The target is an FeS-binding protein from Chloroflexota, or possibly a single domain of it.

Target sequence: MSFLYGGPMSTHQLVRLTYPSNLLRVPVINQLIKEFDITVNILRAQIDAQNGWIDIELSGNMHIVEEAIQWLQNQGVKVEFIKE

Its binding site is largely helical. One stretch presents M62, H63, I64 and the acidic pair E66 and E67, followed by Q70, W71 and N74. A second acidic patch includes E35 and D37, while loop residues M9 and N61 and strand residues Q13 and F81 extend the surface.

The binder is an antibody Fv with these starting chains: VH: EVQLLESGGGLVQPGGSLRLSCAASGFTISEYSTSWVRQAPGKGLEWVSSIFRIGGYTYYADSVKGRFTISRDNSKNTLYLQMNSLRAEDTAVYYCARGAYGGALGGYEEDVWGQGTTVTVSS VL: QAVLTQPASLSASPGASASLTCTLRSGIIQNNNFMYWYQQKPGSPPQYLLRYKRDSRKQQGSGVPSRFSGSKDASANAGILLISGLQSEDEADYYCMILYQNGMVFGGGTKLTVL

Structure prediction before any mutation:
């Protein structure tokens, strides 16, 4: 494994998902995992009756990760990229 | 009219270096993941490298790791491939590409390929 | 061992069908991933045709005729590009591709001759 090109062997992308109120009871993470060959690691979350955000780490082939992020945005989920 | 135009190919000796350029027009290069794909004479397609819109991460085929560097200059709307320690097996037409294999589920965006630039590594 | 294996050539008559196979290396499982297909004519860059994961999850490239279709043969661990109603302009090289590990992997290509 080489780090000369600045990335890990597989892509890790941290994101904060912020749910609109109409998606708080929709199983978005379950749908995400079913539709994409990626690993989702939940880091932290704050969800109540009116608001929800969740920080997740997406791992896998970066082309698939980027498609998954576009899918989330198309569902109406706000996606913010986190640097760690 | 979305276009990609490669330049910088040529004849180089083994161990030499070249920098390929890929000028994008009709779209903003930083809004897409973009890739280099090469094709040796009479051979098939081989992925070389990608740079992603998210985070600017870069990835390389094993055959070029440590020798090639992909980058972009957003102010010039241009993708680059710096190729060092060139070998005879790097001889190919080099395409830059943007497109469907990095898209969303609604991935109805057309792939966009340049016409290619030829690199010949020969003593 | 190549990750994807395609036959080097295939011939078929105008109006017939051609079935182009793309076989994954033993031990590679792509149940939940697309296989992408590209056409390349001499002197031109490749052009995306379609991608296929399953019948409910597939996508045709813009302007690609419906006589091009994708499928999978699970018993052979292979993807298939079917071209029906072959026309002379279908004579080209055809490549499969998968997103694998940290990148893209292409098959070796099949040269389709329409006689």
């Amino acid at each position: 494994m080489s780090f000369l090109y600045g990335g890990p062997m597989s892509t890790h992308q941290l994101v904060r998902l912020t749910y609109p109120s109409n998606l708080l009871r929709v199983p978005v993470i379950n749908q995400l995992i079913k539709e994409f060959d990626i690993t989702v690691n939940i880091l932290r979350a704050q969800i109540d009756a009116q608001n929800g955000w969740i920080d997740i780490e997406l791992s896998g082939n970066m082309h698939i990760v980027e498609e998954a992020i576009q899918w989330l945005q198309n569902q109406g989920v706000k996606v913010e990229f986190i640097k760690e | 009219e979305v276009q990609l135009l490669e330049s910088g190919g040529g004849l180089v000796q083994p161990g030499g270096s070249l920098r390929l350029s890929c000028a994008a027009s009709g779209f903003t290069i930083s809004e897409y993941s973009t890739s280099w794909v090469r094709q040796a004479p009479g051979k098939g397609l081989e992925w070389v490298s990608s740079i992603f819109r998210i985070g600017g991460y870069t990835y390389y085929a094993d055959s070029v790791k440590g020798r090639f560097t992909i980058s972009r200059d957003n102010s010039k709307n241009t993708l680059y491939l710096q190729m060092n320690s060139l070998r005879a097996e790097d001889t190919a037409v080099y395409y830059c590409a943007r497109g469907a294999y990095g898209g969303a589920l609604g991935g109805y965006e057309e792939d966009v390929w340049g016409q290619g630039t030829t690199v010949t590594v020969s003593s | 061992q190549a990750v994807l294996t395609q036959p080097a050539s295939l011939s078929a008559s105008p109006g017939a069908s051609a079935s182009l196979t793309c076989t994954l290396r033993s031990g590679i499982i792509q149940n939940n991933n697309f296989m992408y297909w590209y056409q390349q004519k001499p002197g031109s860059p490749p052009q995306y045709l379609l991608r296929y994961k399953r019948d409910s999850r597939k996508q045709q490239g813009s302007g690609v005729p419906s006589r091009f279709s994708g499928s999978k043969d699970a018993s052979a661990n292979a993807g298939i590009l079917l071209i029906s109603g072959l026309q002379s302009e279908d004579e080209a090289d055809y490549y499969c591709m998968i997103l694998y590990q940290n990148g893209m992997v292409f098959g070796g290509g099949t040269k389709l001759t329409v006689l």

Binder residues carry the label VH or VL, and unlabelled residues belong to the target. Numbering runs sequentially along each chain. Every structure and outcome here is a computed prediction, and none comes from an experiment. Each mutant is built from, and compared with, the best design so far, called the parent.

How does a mutant carrying VH S33V in CDR-H1 and VL N102H in CDR-L3 compare with the starting design?

Result: It ranks far lower. In the parent, VH S33 hydrogen-bonds to E66, and VL N102 to the backbone of M9. Valine has no hydroxyl to offer the glutamate, which may contribute, but the mutant cannot be placed reliably on the target and neither mutation can be blamed alone.

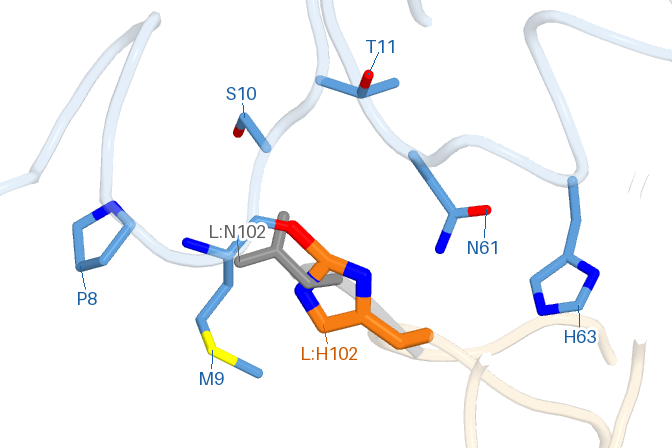
VL N102H is shown near M9, T11 and N61, with the old side chain gray, the new one orange and target residues blue. These views use one predicted model apiece and draw its polar contacts as dashes; the discussion ignores those that don't recur across predictions.

What follows from pairing VL N32H in CDR-L1 with VL L99D in CDR-L3?

Result: A much weaker binder is expected, with no dependable pose. The parent's VL N32 hydrogen-bonds to the K34 backbone, while VL L99 rests against H63 and I64. Burying a charged aspartate beside the nonpolar I64 would plausibly be costly.

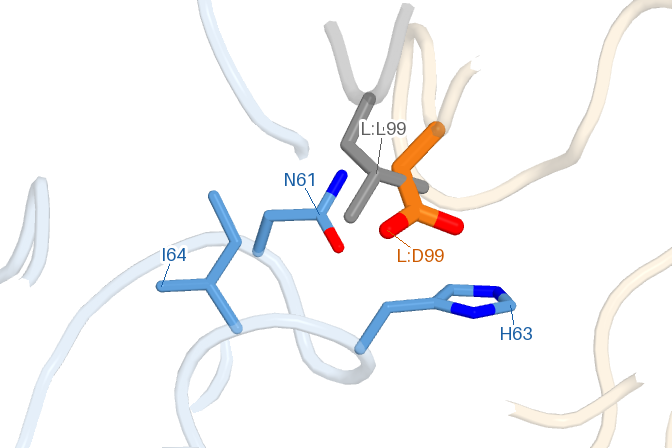
VL L99D appears beside N61, H63 and I64.

Where do VL N33D in CDR-L1 and VL G103H in CDR-L3 leave the design?

Result: They leave it far lower in rank, and its placement is uncertain. VL N33 originally packs against D37 and hydrogen-bonds to it, so aspartate probably brings two negative charges together. VL G103 bonds to N61 through its backbone, an approach that a histidine ring might obstruct.

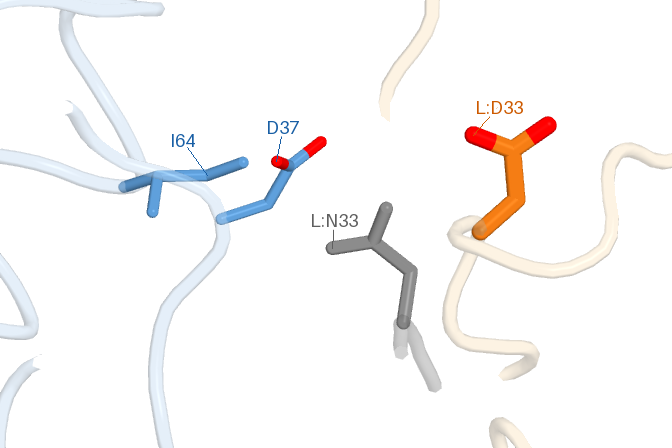
VL N33D is drawn with D37 and I64.

What happens when VH F52K in CDR-H2, VH G103N and VH L105W in CDR-H3, and VL G103Q are combined?

Result: This mutant ranks far lower and has no trustworthy pose. In the parent, VH F52 covers M62, H63 and E66, and VH L105 lies against F36 and W71. VH G103 only grazes E67, while VL G103 bonds to N61. Exchanging a broad aromatic ring for flexible lysine may undo important packing, although the four effects cannot be separated.

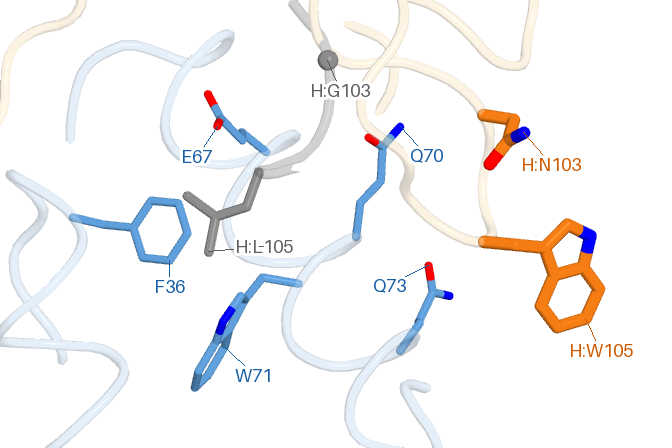
VH L105W and VH G103N are overlaid on the parent's pose near F36, E67, Q70 and W71.

How does the antibody respond to VH G55R in CDR-H2 with VL Y36H in CDR-L1?

Result: It ranks higher, and this mutant becomes the parent. VH R55 reaches lightly toward Q13, F81, I82 and K83, where glycine made no lasting contact, and VL H36 gives up the tyrosine's faint touch on E67. The pose shifts, adding hydrogen bonds from VH Y57 to Q13 and from VH Y101 to E67. The bonds from VH S33 to E66 and VL N102 to M9 disappear, as does VH Y101 packing against H63. The benefit may come from this repositioning more than from either new side chain's contacts.

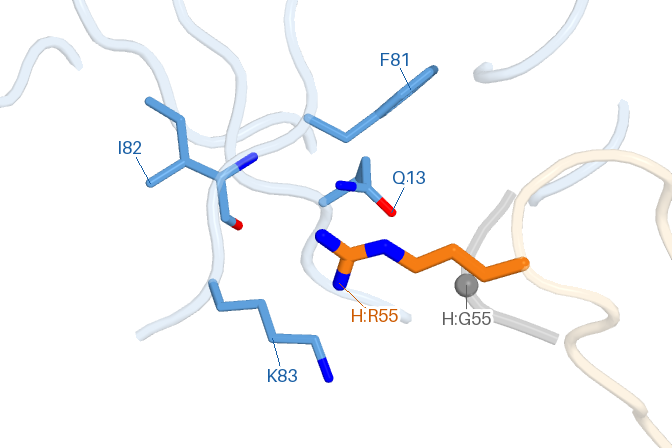
VH G55R is shown with Q13, F81, I82 and K83.

What is the effect of VH R53S in CDR-H2 together with VL M104Q in CDR-L3?

Result: The mutant is expected to be a weaker binder, so the parent stays. VH S53 keeps the backbone bond to E66 and trades arginine's packing there for another hydrogen bond. VL Q104 hydrogen-bonds to H63, which methionine only brushed. The added polar bonds may not repay the lost packing and the cost of shedding water.

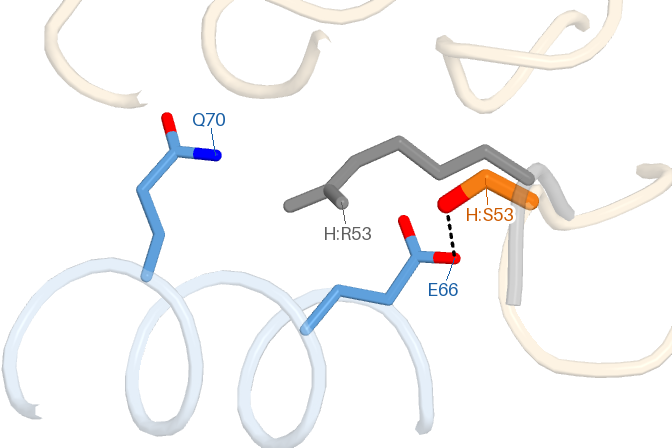
VH R53S appears alongside E66 and Q70.

How do two CDR-L3 mutations, VL L99A and VL M104L, fare together?

Result: They rank higher, and both are carried forward. VL A99 keeps the contact with I64 but leaves H63, while VL L104 packs against H63 more fully than methionine did. VH Y59 loses its packing with T11. The two nonpolar side chains seem to share this patch more comfortably, though neither mutation is tested alone.

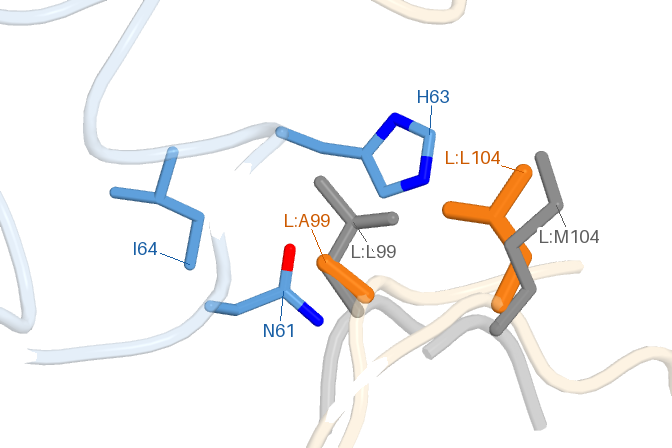
VL L99A and VL M104L are drawn with N61, H63 and I64.

What does VH S33K do in combination with VL G27L in CDR-L1?

Result: The pair sends the design far lower in rank. VH K33 hydrogen-bonds to H63, whereas serine lightly touched E66, and VL L27 makes a marginal new contact with L4. The antibody shifts, bringing VH R53 to Q73 and F81 but breaking the bonds from VH S50 to H63 and VH Y59 to T11. The long lysine may be hard to accommodate in the parent's arrangement.

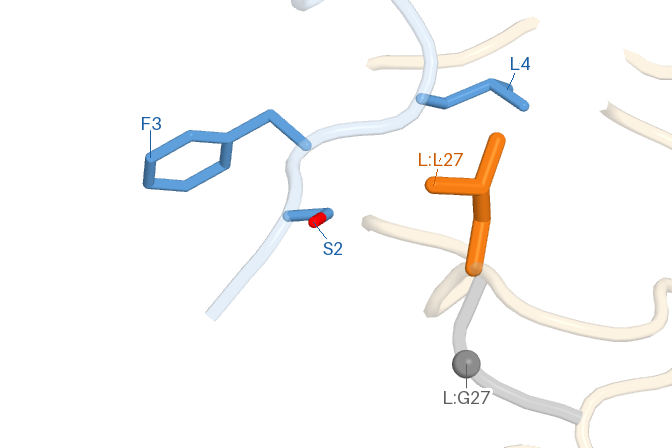
VL G27L is shown near S2, F3 and L4, with the parent overlaid on the mutant's pose.

How does a mutant with VH F52K and VH Y59H in CDR-H2, plus VH Y101K and VH L105Y in CDR-H3, compare?

Result: Much weaker binding is predicted, and no reliable pose emerges. Three aromatic contacts change at once: VH F52 with M62, H63 and E66; VH Y59 with S10, T11 and M62; and VH Y101 with E67. VH L105 has no stable contact in this parent. Lysine's attraction to an acidic surface apparently cannot make up for what the rings supply.

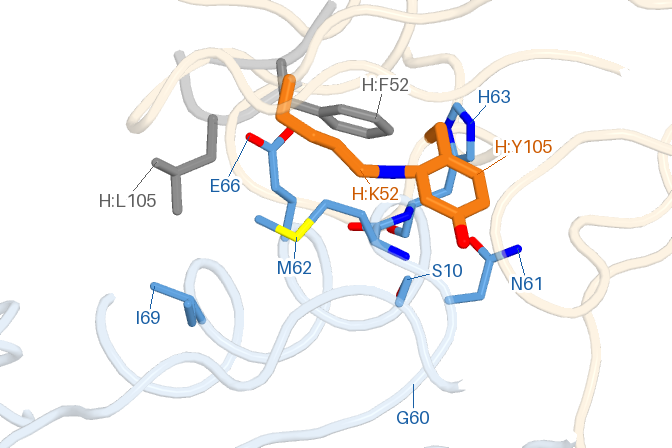
VH L105Y and VH F52K are overlaid on the parent's pose, with M62, H63 and E66 among the target residues drawn.

What comes of changing CDR-H3 by VH G99E, VH A100P and VH G102Y, alongside VL Q101G in CDR-L3?

Result: A stronger binder is expected, and all four mutations enter the parent. Where glycine merely skimmed Q70, VH Y102 packs against E67, hydrogen-bonds to it and makes a backbone bond to Q70. VH E99 gains a bond to H63, despite lying near the like-charged E66, and VH S33 regains its bond to E66. VH P100 makes no steady contact but may stiffen the loop. VL G101 preserves the backbone bond to N61. Together these changes appear to outweigh the loss of VH Y101 packing with E67 and of the VL N32 bond to K34.

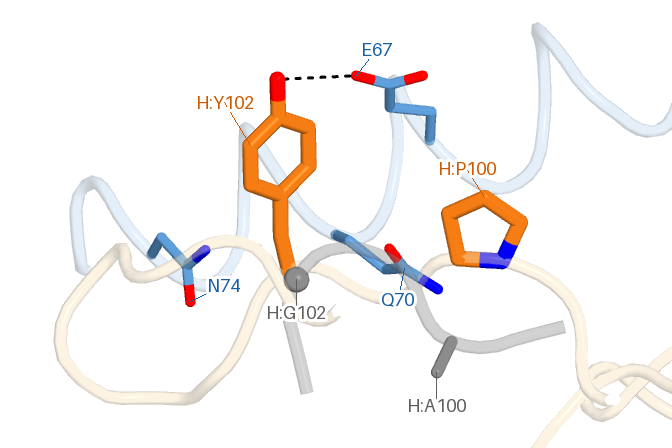
VH G102Y and VH A100P appear with E67, Q70 and N74.

Where does a mutant with VL R57Y in CDR-L2 and VL G101S rank?

Result: It is about level with the parent and is not adopted. VL Y57 loses arginine's salt bridge to E35 but still packs there and also reaches W71. VL S101 retains the backbone bond to N61. Elsewhere, VH R53 gains a salt bridge to E66 while VL N33 loses its bond to D37, so gains and losses may cancel.

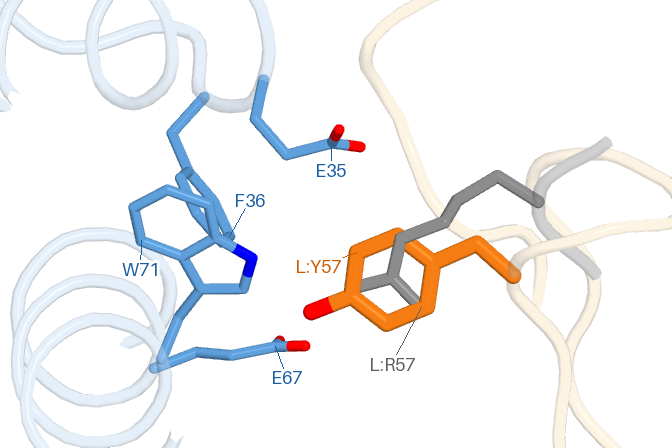
VL R57Y is drawn among E35, F36, E67 and W71.

What if VL F34R in CDR-L1 accompanies the reversion VL A99L?

Result: The design ranks far lower and cannot be positioned with confidence. In the parent, VL F34 just brushes E67 and VL A99 sits against I64. Leucine was accommodated at VL 99 in the starting design, so the trouble may lie with the new arginine, or with crowding now that VL L104 is present.

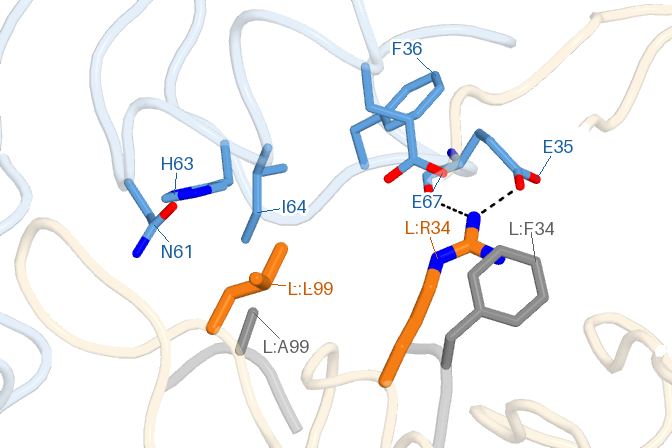
VL A99L and VL F34R are shown with E35, H63, I64 and E67.

How do VH A104P in CDR-H3 and VL N102D affect the prediction?

Result: Expected binding is essentially unchanged, and the parent is retained. VH P104 touches N74 as lightly as alanine did. VL D102 keeps the packing against M9 and adds a hydrogen bond to its backbone, with no evident net benefit.

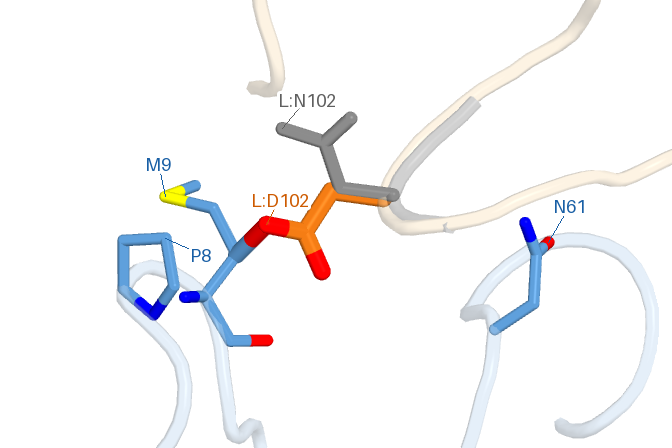
VL N102D appears next to P8, M9 and N61.

What is the outcome of VH R55K with three adjacent CDR-L3 mutations, VL G101D, VL N102R and VL G103S?

Result: This mutant is expected to be a much weaker binder. VH K55, like the arginine, makes only glancing contacts around Q13, and VL D101 and VL S103 keep their backbone bonds to N61. VL R102 packs against T11, whereas asparagine lay against M9. These modest differences do not explain so large a drop.

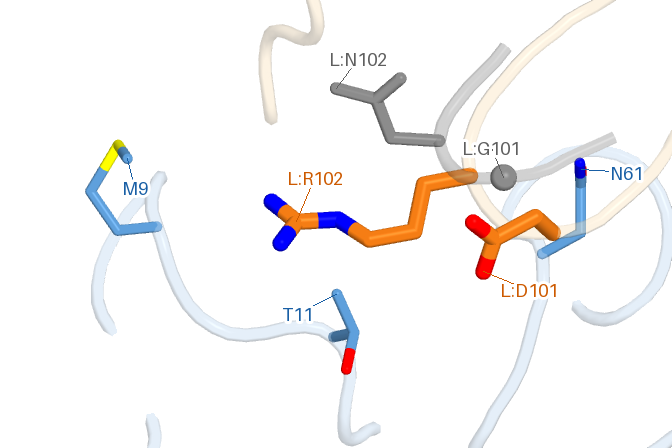
VL N102R and VL G101D are drawn with M9, T11 and N61.

How does the design fare with VH Y59F, VL K53L in CDR-L2, VL N102H and VL G103P?

Result: It falls far below the parent and lacks a credible pose. Leucine cannot reproduce the salt bridge from VL K53 to E35, and proline may distort the backbone through which VL G103 bonds to N61. The contacts of VH Y59 with M62 and VL N102 with M9 could also suffer, so the cause remains open.

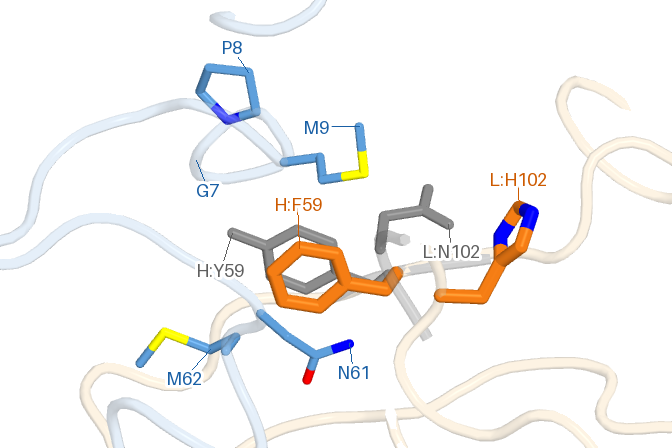
VH Y59F and VL N102H are overlaid on the parent's pose near M9, N61 and M62.

What happens when VH S50T, VH Y57F and VH T58V in CDR-H2 are joined by VL N33D?

Result: The mutant ranks lower and is set aside. VH T50 keeps the bond to H63 and adds packing, while VH V58, like threonine, has no steady contact. VH F57 still lies against M62 but only packs against Q13, to which tyrosine hydrogen-bonded. VL D33 replaces a hydrogen bond to D37 with a close approach of like charges. That repulsion and the lost bonds probably outweigh gains elsewhere, including a VH R53 salt bridge to E66.

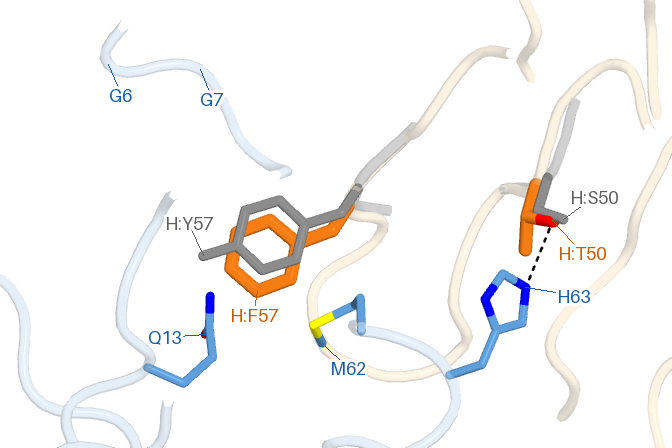
VH Y57F and VH S50T are shown with Q13, M62 and H63.

The best design overall carries VH G55R, VH G99E, VH A100P and VH G102Y with VL Y36H, VL L99A, VL Q101G and VL M104L. It ranks far higher than the starting antibody, and its interface is predicted with moderate confidence.

Final sequences: VH: EVQLLESGGGLVQPGGSLRLSCAASGFTISEYSTSWVRQAPGKGLEWVSSIFRIRGYTYYADSVKGRFTISRDNSKNTLYLQMNSLRAEDTAVYYCAREPYYGALGGYEEDVWGQGTTVTVSS VL: QAVLTQPASLSASPGASASLTCTLRSGIIQNNNFMHWYQQKPGSPPQYLLRYKRDSRKQQGSGVPSRFSGSKDASANAGILLISGLQSEDEADYYCMIAYGNGLVFGGGTKLTVL

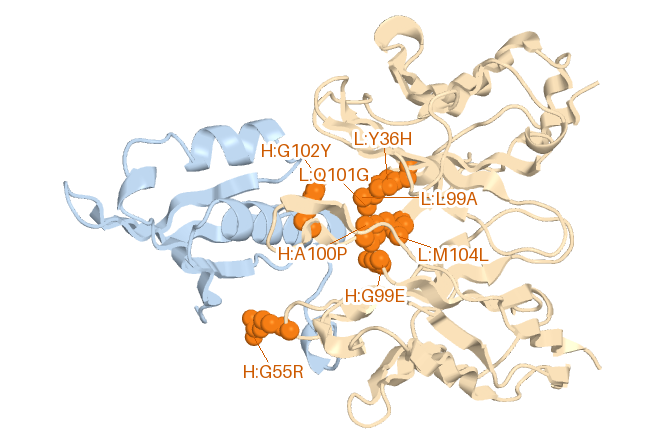
The whole final complex shows the target in pale blue and the binder in pale orange, with side chains that differ from the start as orange spheres.

Against this target, the predictions favor aromatic and nonpolar cover over M62, H63 and I64, supplied by VH F52, VH I54, VH Y57 and VH Y59 and by a small VL A99 paired with VL L104. They also favor hydrogen-bond partners along the same helix: VH S33 and the CDR-H2 backbone for E66, VH S50 and VH E99 for H63, and VH Y102 for E67 and Q70. Basic side chains meet the acidic ones, with VL R51 at E67 and VL K53, VL R54 and VL R57 around E35, although tyrosine appears tolerable at VL 57. A neutral amide at VL 33 suits D37, and the backbone at VL 101 and VL 103 holds N61.

The predictions disfavor mutants that put aspartate at VL 33 or VL 99, lysine at VH 52, valine or lysine at VH 33, or histidine or arginine at VL 102, as well as every mutant tried that replaces VL G103. Because these mutations always come with others, each warning is an inference. Overall, the favored designs keep the central packing and avoid like charges at D37, and an extra hydrogen bond does not by itself promise a higher rank.